The target is a cysteine methyltransferase from the Parcubacteria group, and the sequence used may be only one domain of it.

Target: MKLRNRIFKIVSLIPRGSVTTYKAIADAVKIKNSRLIGSILHTNTDPKNVPCHRVIRSDGGIADGYAFGGAPAQRKKLENEDITFTNDRVAVRKHFWQPERFSNSPQLPQSAPELTRPYRD
Starting binder, a 93-residue minibinder: LIEEIERILRGLEASVAELLRDELYASMGYGEEVYNIISAILAYFYASDERTKRRAMRRARRRMERLSEEYVEIAYYTIYGVAYPARRARLRQ

In silico complex, binder last:
């Protein structure tokens, strides 16, 4: 599966009112350079189904690279989802959502909620 | 996707060459093949005549054709990120 599709799938799962970070996504797809995640998300043409506004820097900062209006538009969308800001930074610990990883975990599928993802029992 | 990389590179000014080198190393790591690709791309930017530029671009393309599909994709988005942050600053407000 193409790298872009893997990243867009992760972003599509971020719940309203939650955020994740470029670094957390990079770790989940095993990429060292988290700036690459920002470059990929900039190609998003479907912000309704791929809510890239919910991806922020690990320090809570809003990147200037939000494709649909930059940092002011991204902040407004996050505030509409009740995300808390202190000064210009998101309260990451309060709103953080952990991306699903490409795990080495066993696939033991029967009757468990995790049957829809590759992993862990 | 290599053709897309070439198109983006031809649209960039030589002033981004050092940033592009640094970002490509950051994304792809250090190794002989990555060094050879970066060297060809820098030769493209620093060449003073069109024939030398075309030769350097052809060398870069041939070396990128030897990469795995995932590494070509990584190179593409790295180059994309260098090309569009400055251009897209006006669209990112």
């Amino acid at each position: 599966m193409k790298l872009r599709n893997r990243i867009f799938k992760i972003v599509s799962l971020i719940p309203r009112g939650s955020v994740t970070t470029y670094k957390a996504i990079a770790d989940a797809v095993k990429i060292k350079n988290s700036r690459l995640i920002g470059s990929i998300l900039h190609t998003n043409t479907d912000p309704k189904n791929v809510p890239c506004h919910r991806v922020i820097r690990s320090d809570g900062g809003i990147a200037d690279g939000y494709a649909f209006g930059g940092a002011p538009a991204q902040r407004k969308k996050l505030e509409n989802e009740d995300i808390t800001f202190t000064n210009d930074r998101v309260a990451v610990r309060k709103h953080f959502w952990q991306p699903e990883r490409f795990s080495n975990s066993p696939q033991l599928p029967q009757s468990a909620p995790e049957l829809t993802r590759p992993y862990r029992d | 996707l290599i053709e897309e990389i070439e198109r983006i590179l031809r649209g960039l000014e030589a002033s981004v060459a050092e940033l592009l080198r640094d970002e490509l190393y950051a994304s792809m790591g250090y190794g002989e093949e990555v060094y050879n690709i970066i060297s060809a791309i820098l030769a493209y930017f620093y060449a003073s005549d069109e024939r030398t530029k075309r030769r350097a671009m052809r060398r870069a393309r041939r070396r990128m054709e030897r990469l795995s599909e995932e590494y070509v994709e990584i190179a593409y988005y790295t180059i994309y990120g260098v090309a569009y942050p400055a251009r897209r600053a006006r669209l990112r407000q």

Structures and outcomes alike are computed: predicted interfaces, not measured affinities, decide every verdict below.

What A26L/I74D produces, where the target is concerned, is much weaker predicted binding, so the starting design remains the incumbent. In the incumbent, the binder's A26, on helix 2, only grazes target residues N33 and R35, while the binder's I74, on helix 5, packs against the target's L36. The mutant has no reliably predicted placement on the target. A likely contributor is I74D, which sets a charged side chain against a greasy leucine, but the two mutations are not separated.

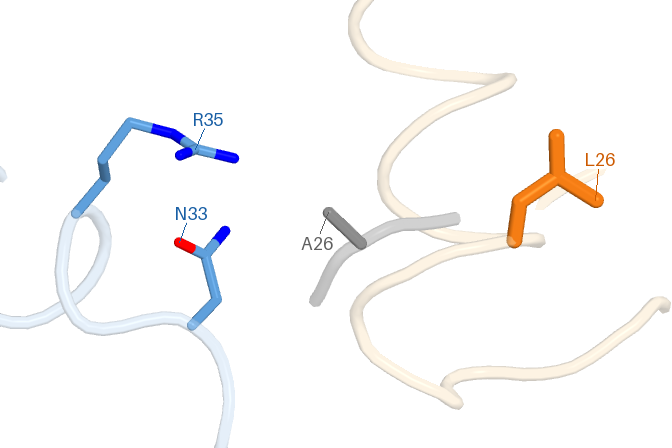
A26L, with the old side chain in gray, the new one in orange and target residues N33 and R35 in blue. Here and below, any dashes link polar atoms that lie close in one sampled model; the text goes by what most predictions agree on, which may be fewer bonds.

In this model, E70D/E73R appears to leave the binder far worse at binding the target, and the incumbent stands. Both positions lie on helix 5. E70 forms a salt bridge with the target's R6; E73 hydrogen-bonds through its side chain to the backbone of the target's L3 and R4 and packs on L3. With both changed, the model finds no dependable pose. E70D keeps the negative charge on a shorter side chain, whereas E73R reverses the charge close to the target's R4, which probably suits that spot poorly. The share of each mutation remains unknown.

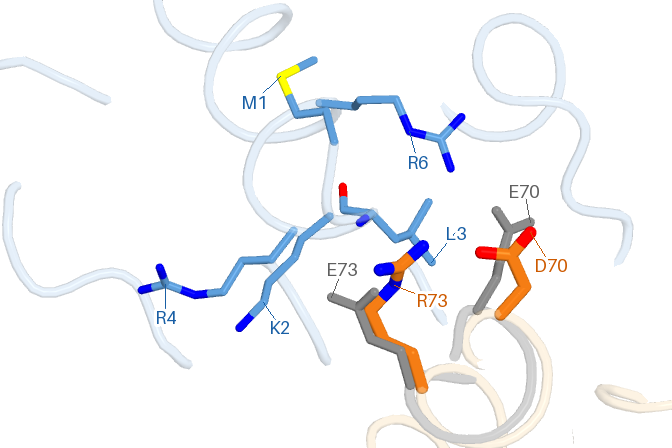
E70D and E73R, laid onto the earlier pose, with target residues M1, K2, L3, R4 and R6.

So, the Y77E mutant versus the incumbent: the mutant is predicted to bind far more weakly and is not carried forward. Y77, in the middle of the binder's helix 5, packs its aromatic ring on the target's R4, L36, I40 and T43. Glutamate leaves the complex without a trustworthy pose. The probable reason is that a charged side chain cannot replace the ring against L36 and I40, even with R4 nearby.

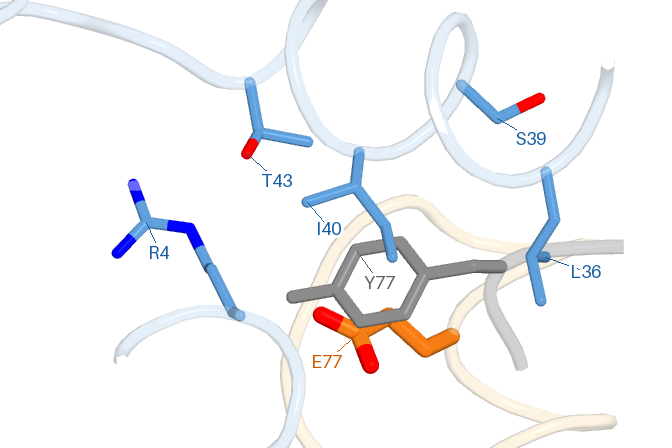
Y77E, laid onto the earlier pose, with target residues R4, L36, S39, I40 and T43.

Y77R/R92S on the target: probable impairment, and a large one by prediction. The incumbent is unchanged. The same tyrosine contacts are at stake at position 77, while R92, on the binder's helix 6, has no steady contact with the target. Once again no pose can be relied on. Arginine is long and positively charged, so it presumably matches the greasy residues poorly and gains nothing from the target's R4, which has the same charge. R92S may also play a part.

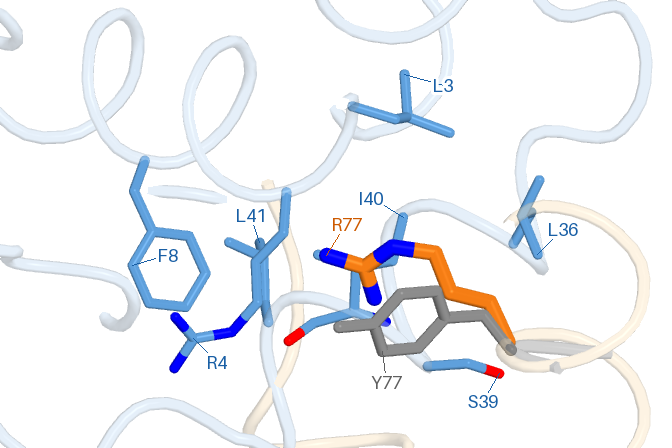
Y77R, laid onto the earlier pose, with target residues L3, R4, F8, L36, S39, I40 and L41.

In the predicted complex, L9I/R55H renders the binder stickier toward the target, and this mutant becomes the incumbent. Neither L9, on helix 1, nor R55, on helix 4, touches the target steadily, and their replacements do not either. The binder shifts on the target, and its R87, on helix 6, now packs on the target's H42. An indirect effect through the binder's own fold is possible, but the contacts do not show which mutation matters or why.

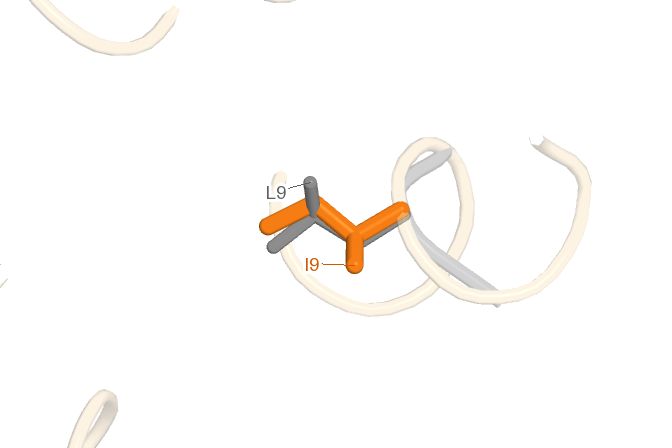
L9I, with the old binder laid onto the new pose; no target residue is close enough to be drawn.

What A26T/Y80N produces, where the target is concerned, is much weaker predicted binding, and the mutant is dropped. A26 makes only marginal contact with the target's K32, N33 and R35. Y80, on helix 5, does more: it hydrogen-bonds to the target's H42 and packs on T43. The mutant's placement cannot be predicted with confidence. Asparagine is polar but small and lacks an aromatic ring, so it probably cannot fill tyrosine's place; A26T, changed alongside it, could also contribute.

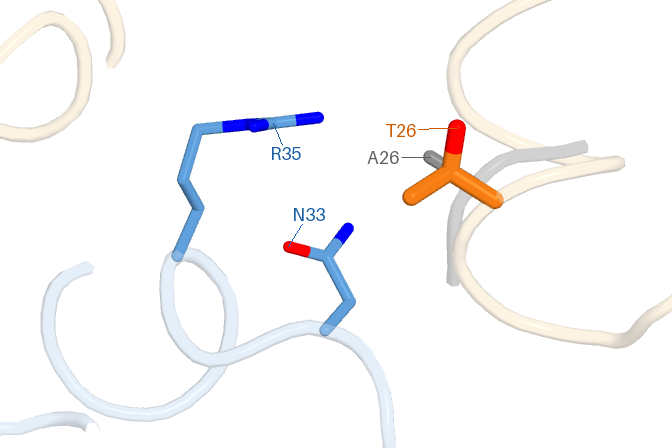
A26T, with target residues N33 and R35.

In this model, E33D/Y71M appears to leave the binder far worse at binding the target, so the incumbent is kept. E33, on helix 3, has no steady target contact before or after the mutation. Y71, on helix 5, packs on the target's L108, and methionine loses that contact. The pose also moves: the hydrogen bond from the binder's S27 to the target's N33 disappears, as does the packing of R87 on H42, while Y77 gains contact with S39. Losing the aromatic ring at 71 may be part of the cause, though the pair was tested only together.

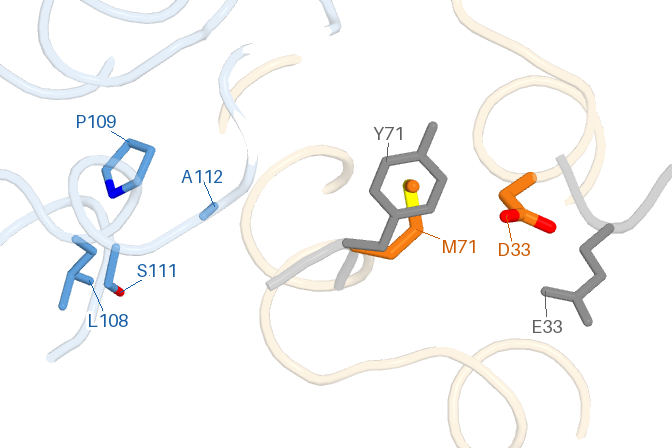
E33D and Y71M, with target residues L108, P109, S111 and A112.

So, the N36Y mutant versus the incumbent: they are predicted to bind about the same, and the incumbent stays. N36 sits on the binder's helix 3 without steady target contact, and the larger, aromatic tyrosine finds none either, although the pose shifts. A side chain that does not reach the target would be expected to matter little.

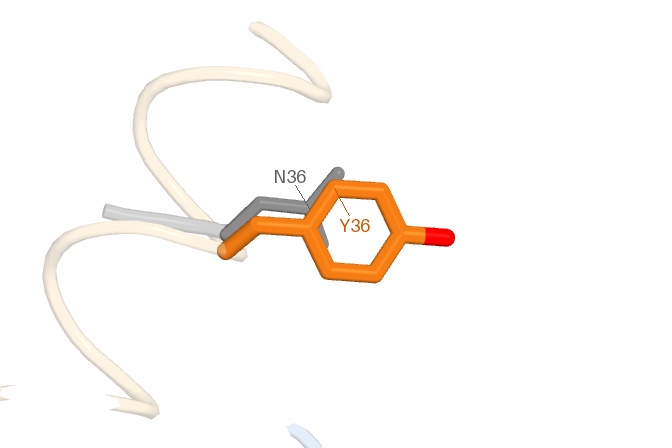
N36Y, with no target residue close enough to be drawn.

E32D/E70K on the target: probable impairment, predicted to be large, with no change of incumbent. E32, on helix 3, lacks steady target contact, whereas E70 holds its salt bridge with the target's R6. The mutant yields no firm pose. Lysine at 70 puts a positive charge where the target already has one, so repulsion in place of attraction is a reasonable inference. E32D is the milder change, but its effect is not isolated.

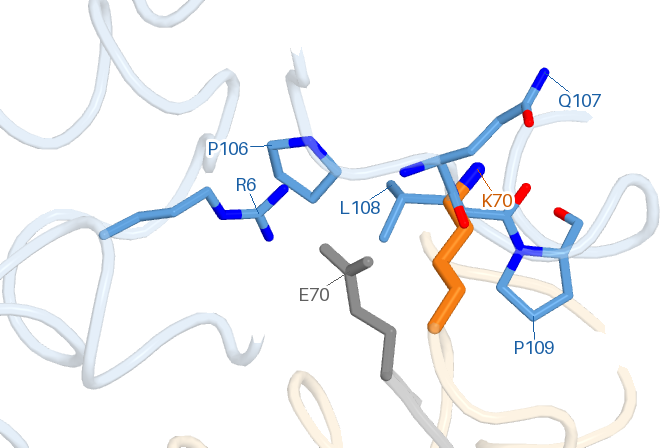
E70K, laid onto the earlier pose, with target residues R6, P106, Q107, L108 and P109.

In the predicted complex, Y84L renders the binder stickier toward the target, and the mutant becomes the incumbent. Y84 lies in the loop between helices 5 and 6 and has no steady target contact. Leucine at this position packs on the target's H42. The pose shifts, and R87 gives up its own packing on that histidine. A compact greasy side chain apparently suits this spot better than tyrosine does, and here the mutation stands alone.

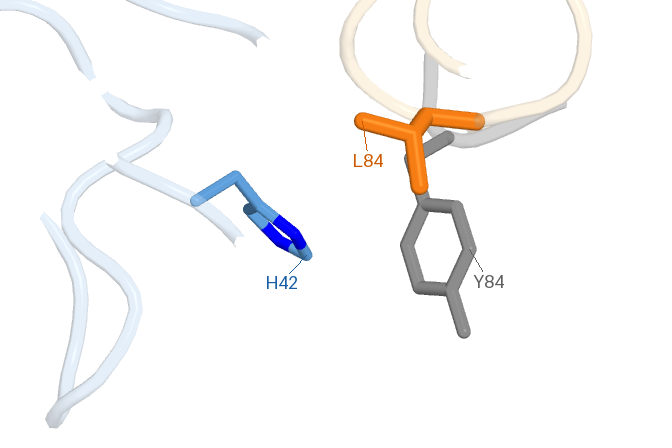
Y84L, with target residue H42.

What V16A/Y77F produces, where the target is concerned, is tighter predicted binding, and this mutant takes over as the incumbent. V16, on helix 2, does not touch the target steadily, and neither does its alanine replacement. At 77, tyrosine packs on the target's R4, I40 and T43; phenylalanine keeps all three and adds L36. Phenylalanine retains the ring but drops the polar hydroxyl, which plausibly favors a partly greasy surface. V16A may have helped as well.

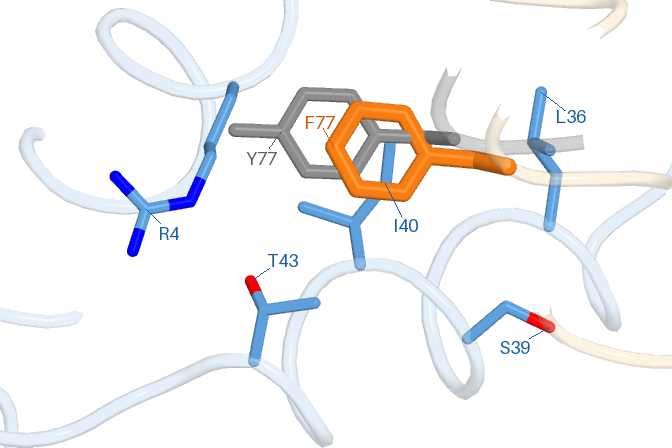
Y77F, with target residues R4, L36, S39, I40 and T43.

In this model, E33I appears to leave the binder far worse at binding the target, and the incumbent holds. In the current pose, E33 packs on the target's L115. Isoleucine loses that contact, and the binder shifts. A greasy side chain might be expected to suit a leucine, so polarity alone does not explain the result, and the contacts offer no clear reason.

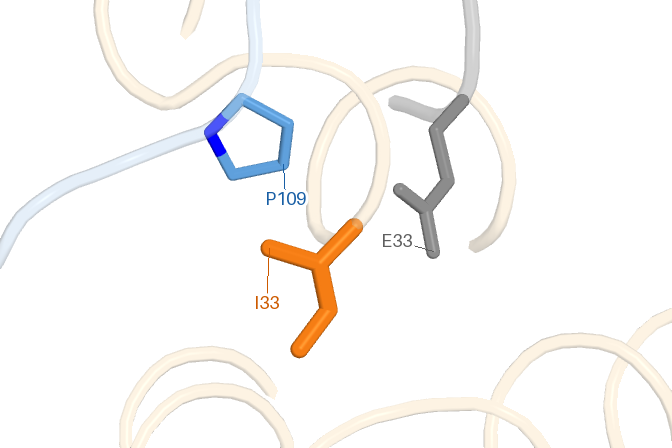
E33I, with the old binder laid onto the new pose and target residue P109.

So, the E33V/R62Y mutant versus the incumbent: the mutant is predicted to bind far more weakly and is set aside. E33 again starts out packed on the target's L115, while R62, on helix 4, has no steady target contact. No credible pose emerges. Valine, like isoleucine, removes glutamate's charge, but R62Y changes at the same time, so the cause stays open.

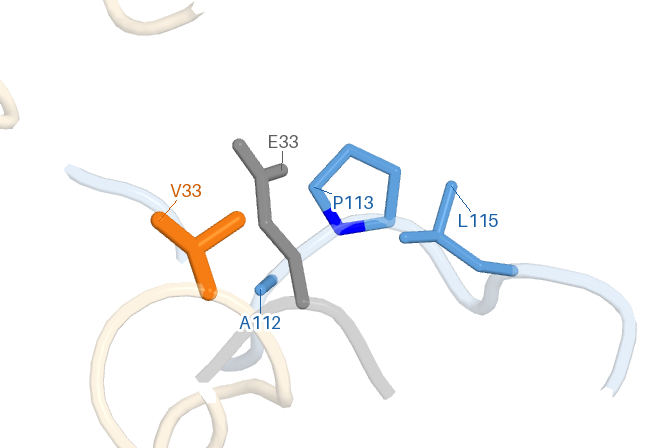
E33V, laid onto the earlier pose, with target residues A112, P113 and L115.

E73N/L84M on the target: probable impairment, again predicted to be large, and the incumbent is retained. E73 still hydrogen-bonds to the backbone of the target's L3 and R4 and packs on L3; L84 packs on H42. The mutant has no pose worth trusting. Asparagine is shorter than glutamate and uncharged, so it may fail to hold the same contacts. Methionine remains greasy, but its contribution cannot be separated.

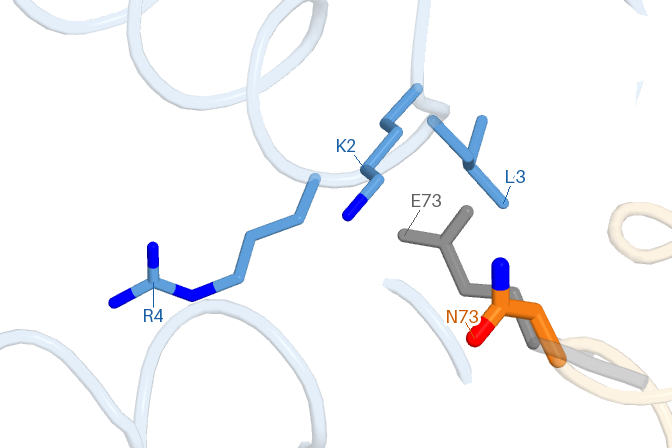
E73N, laid onto the earlier pose, with target residues K2, L3 and R4.

In the predicted complex, A26E/I74P renders the binder much less sticky toward the target, and the mutant is not kept. E26 does gain packing on the target's K32 and N33. I74, however, packs on L36 and L108, and proline retains only a slight touch on L36. The pose shifts: the binder's Y30 reaches P118 and its E69 forms a salt bridge with K2, but E70 no longer packs on P106. Proline fits poorly within a helix, which may outweigh these gains, though A26E is not excluded as a cause.

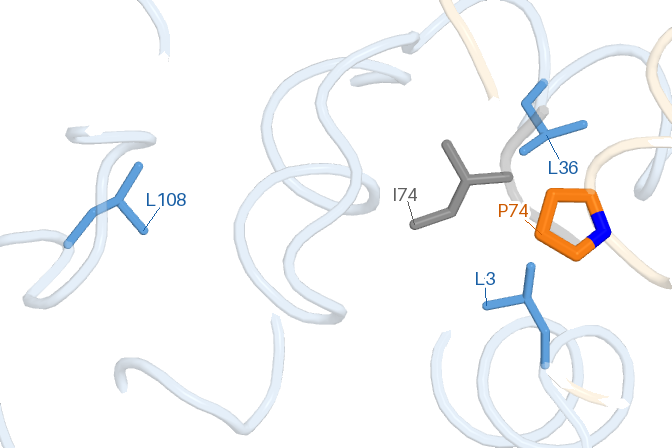
I74P, with target residues L3, L36 and L108.

What L84E produces, where the target is concerned, is weaker predicted binding, so the incumbent remains. Glutamate still packs on the target's H42, as leucine does, but the packing of the binder's E70 on P106 is lost. The probable reason is that a charged side chain is less at home in a packing role than a greasy one.

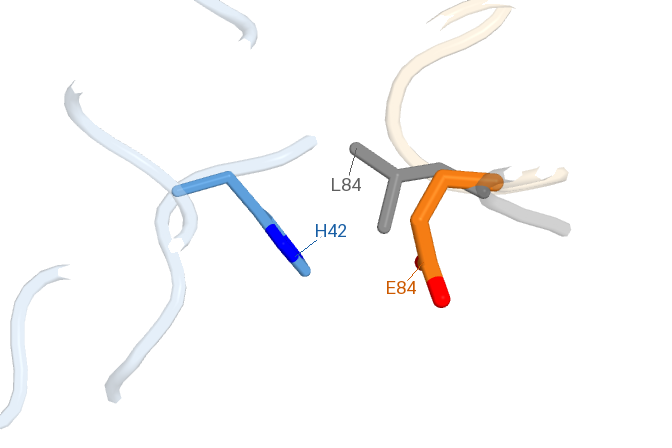
L84E, with target residue H42.

In this model, A26H/Y71F appears to leave the binder far worse at binding the target, and the incumbent is unchanged. A26 only brushes the target's N33 and R35, while Y71 packs on P109. The mutant has no settled pose. Phenylalanine keeps the ring and loses only the hydroxyl, so the contacts do not account for so large a drop; the larger histidine at 26 may be involved.

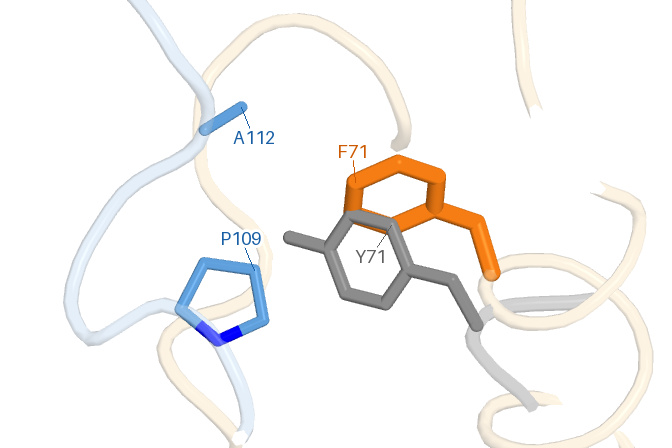
Y71F, laid onto the earlier pose, with target residues P109 and A112.

The overall best is therefore the V16A/Y77F mutant, which also carries L9I, R55H and Y84L. It is predicted to be far better than the starting design.

Final binder: LIEEIERIIRGLEASAAELLRDELYASMGYGEEVYNIISAILAYFYASDERTKRHAMRRARRRMERLSEEYVEIAYFTIYGVALPARRARLRQ

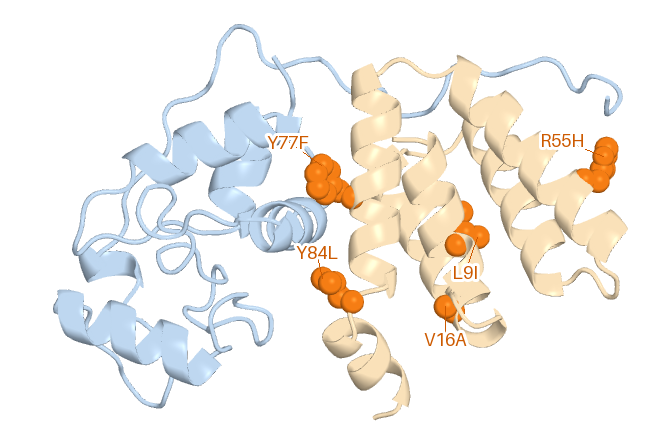
The whole final complex, with the target in pale blue, the binder in pale orange and the side chains that differ from the start as orange spheres.

For this target, the predictions favor a binder that presents helix 5 as its main contact surface. Position 77 needs an aromatic, uncharged side chain against R4, L36, I40 and T43: glutamate fails there alone and arginine fails alongside R92S, while phenylalanine succeeds alongside V16A. Position 74 appears to want a greasy residue against L36 and L108, and neither aspartate nor proline serves, though both were tested with a change at 26. Position 73 seems to need glutamate for the backbone of L3 and R4, and position 80 tyrosine for H42 and T43; their replacements fail only in pairs, so these lessons are less certain.

Tyrosine at 71, near L108 and P109, and glutamate at 70, near R6 or P106 depending on the pose, are also best left alone, with the same reservation. At 84, leucine is favored over both tyrosine and glutamate for packing on H42. On helix 2, E23 pairs with R35 and S27 hydrogen-bonds to N33; alanine at 26 is best kept small, since every larger replacement coincides with a large predicted loss, always with a second mutation present. On helix 3, glutamate at 33 is worth keeping beside L115, although the reason is unclear. The main things to avoid are charge in the greasy patch around L36 and I40, added positive charge near R4 and R6, and proline within helix 5. Positions away from the target can still matter, as L9I/R55H suggests, but the contacts do not show how to choose them.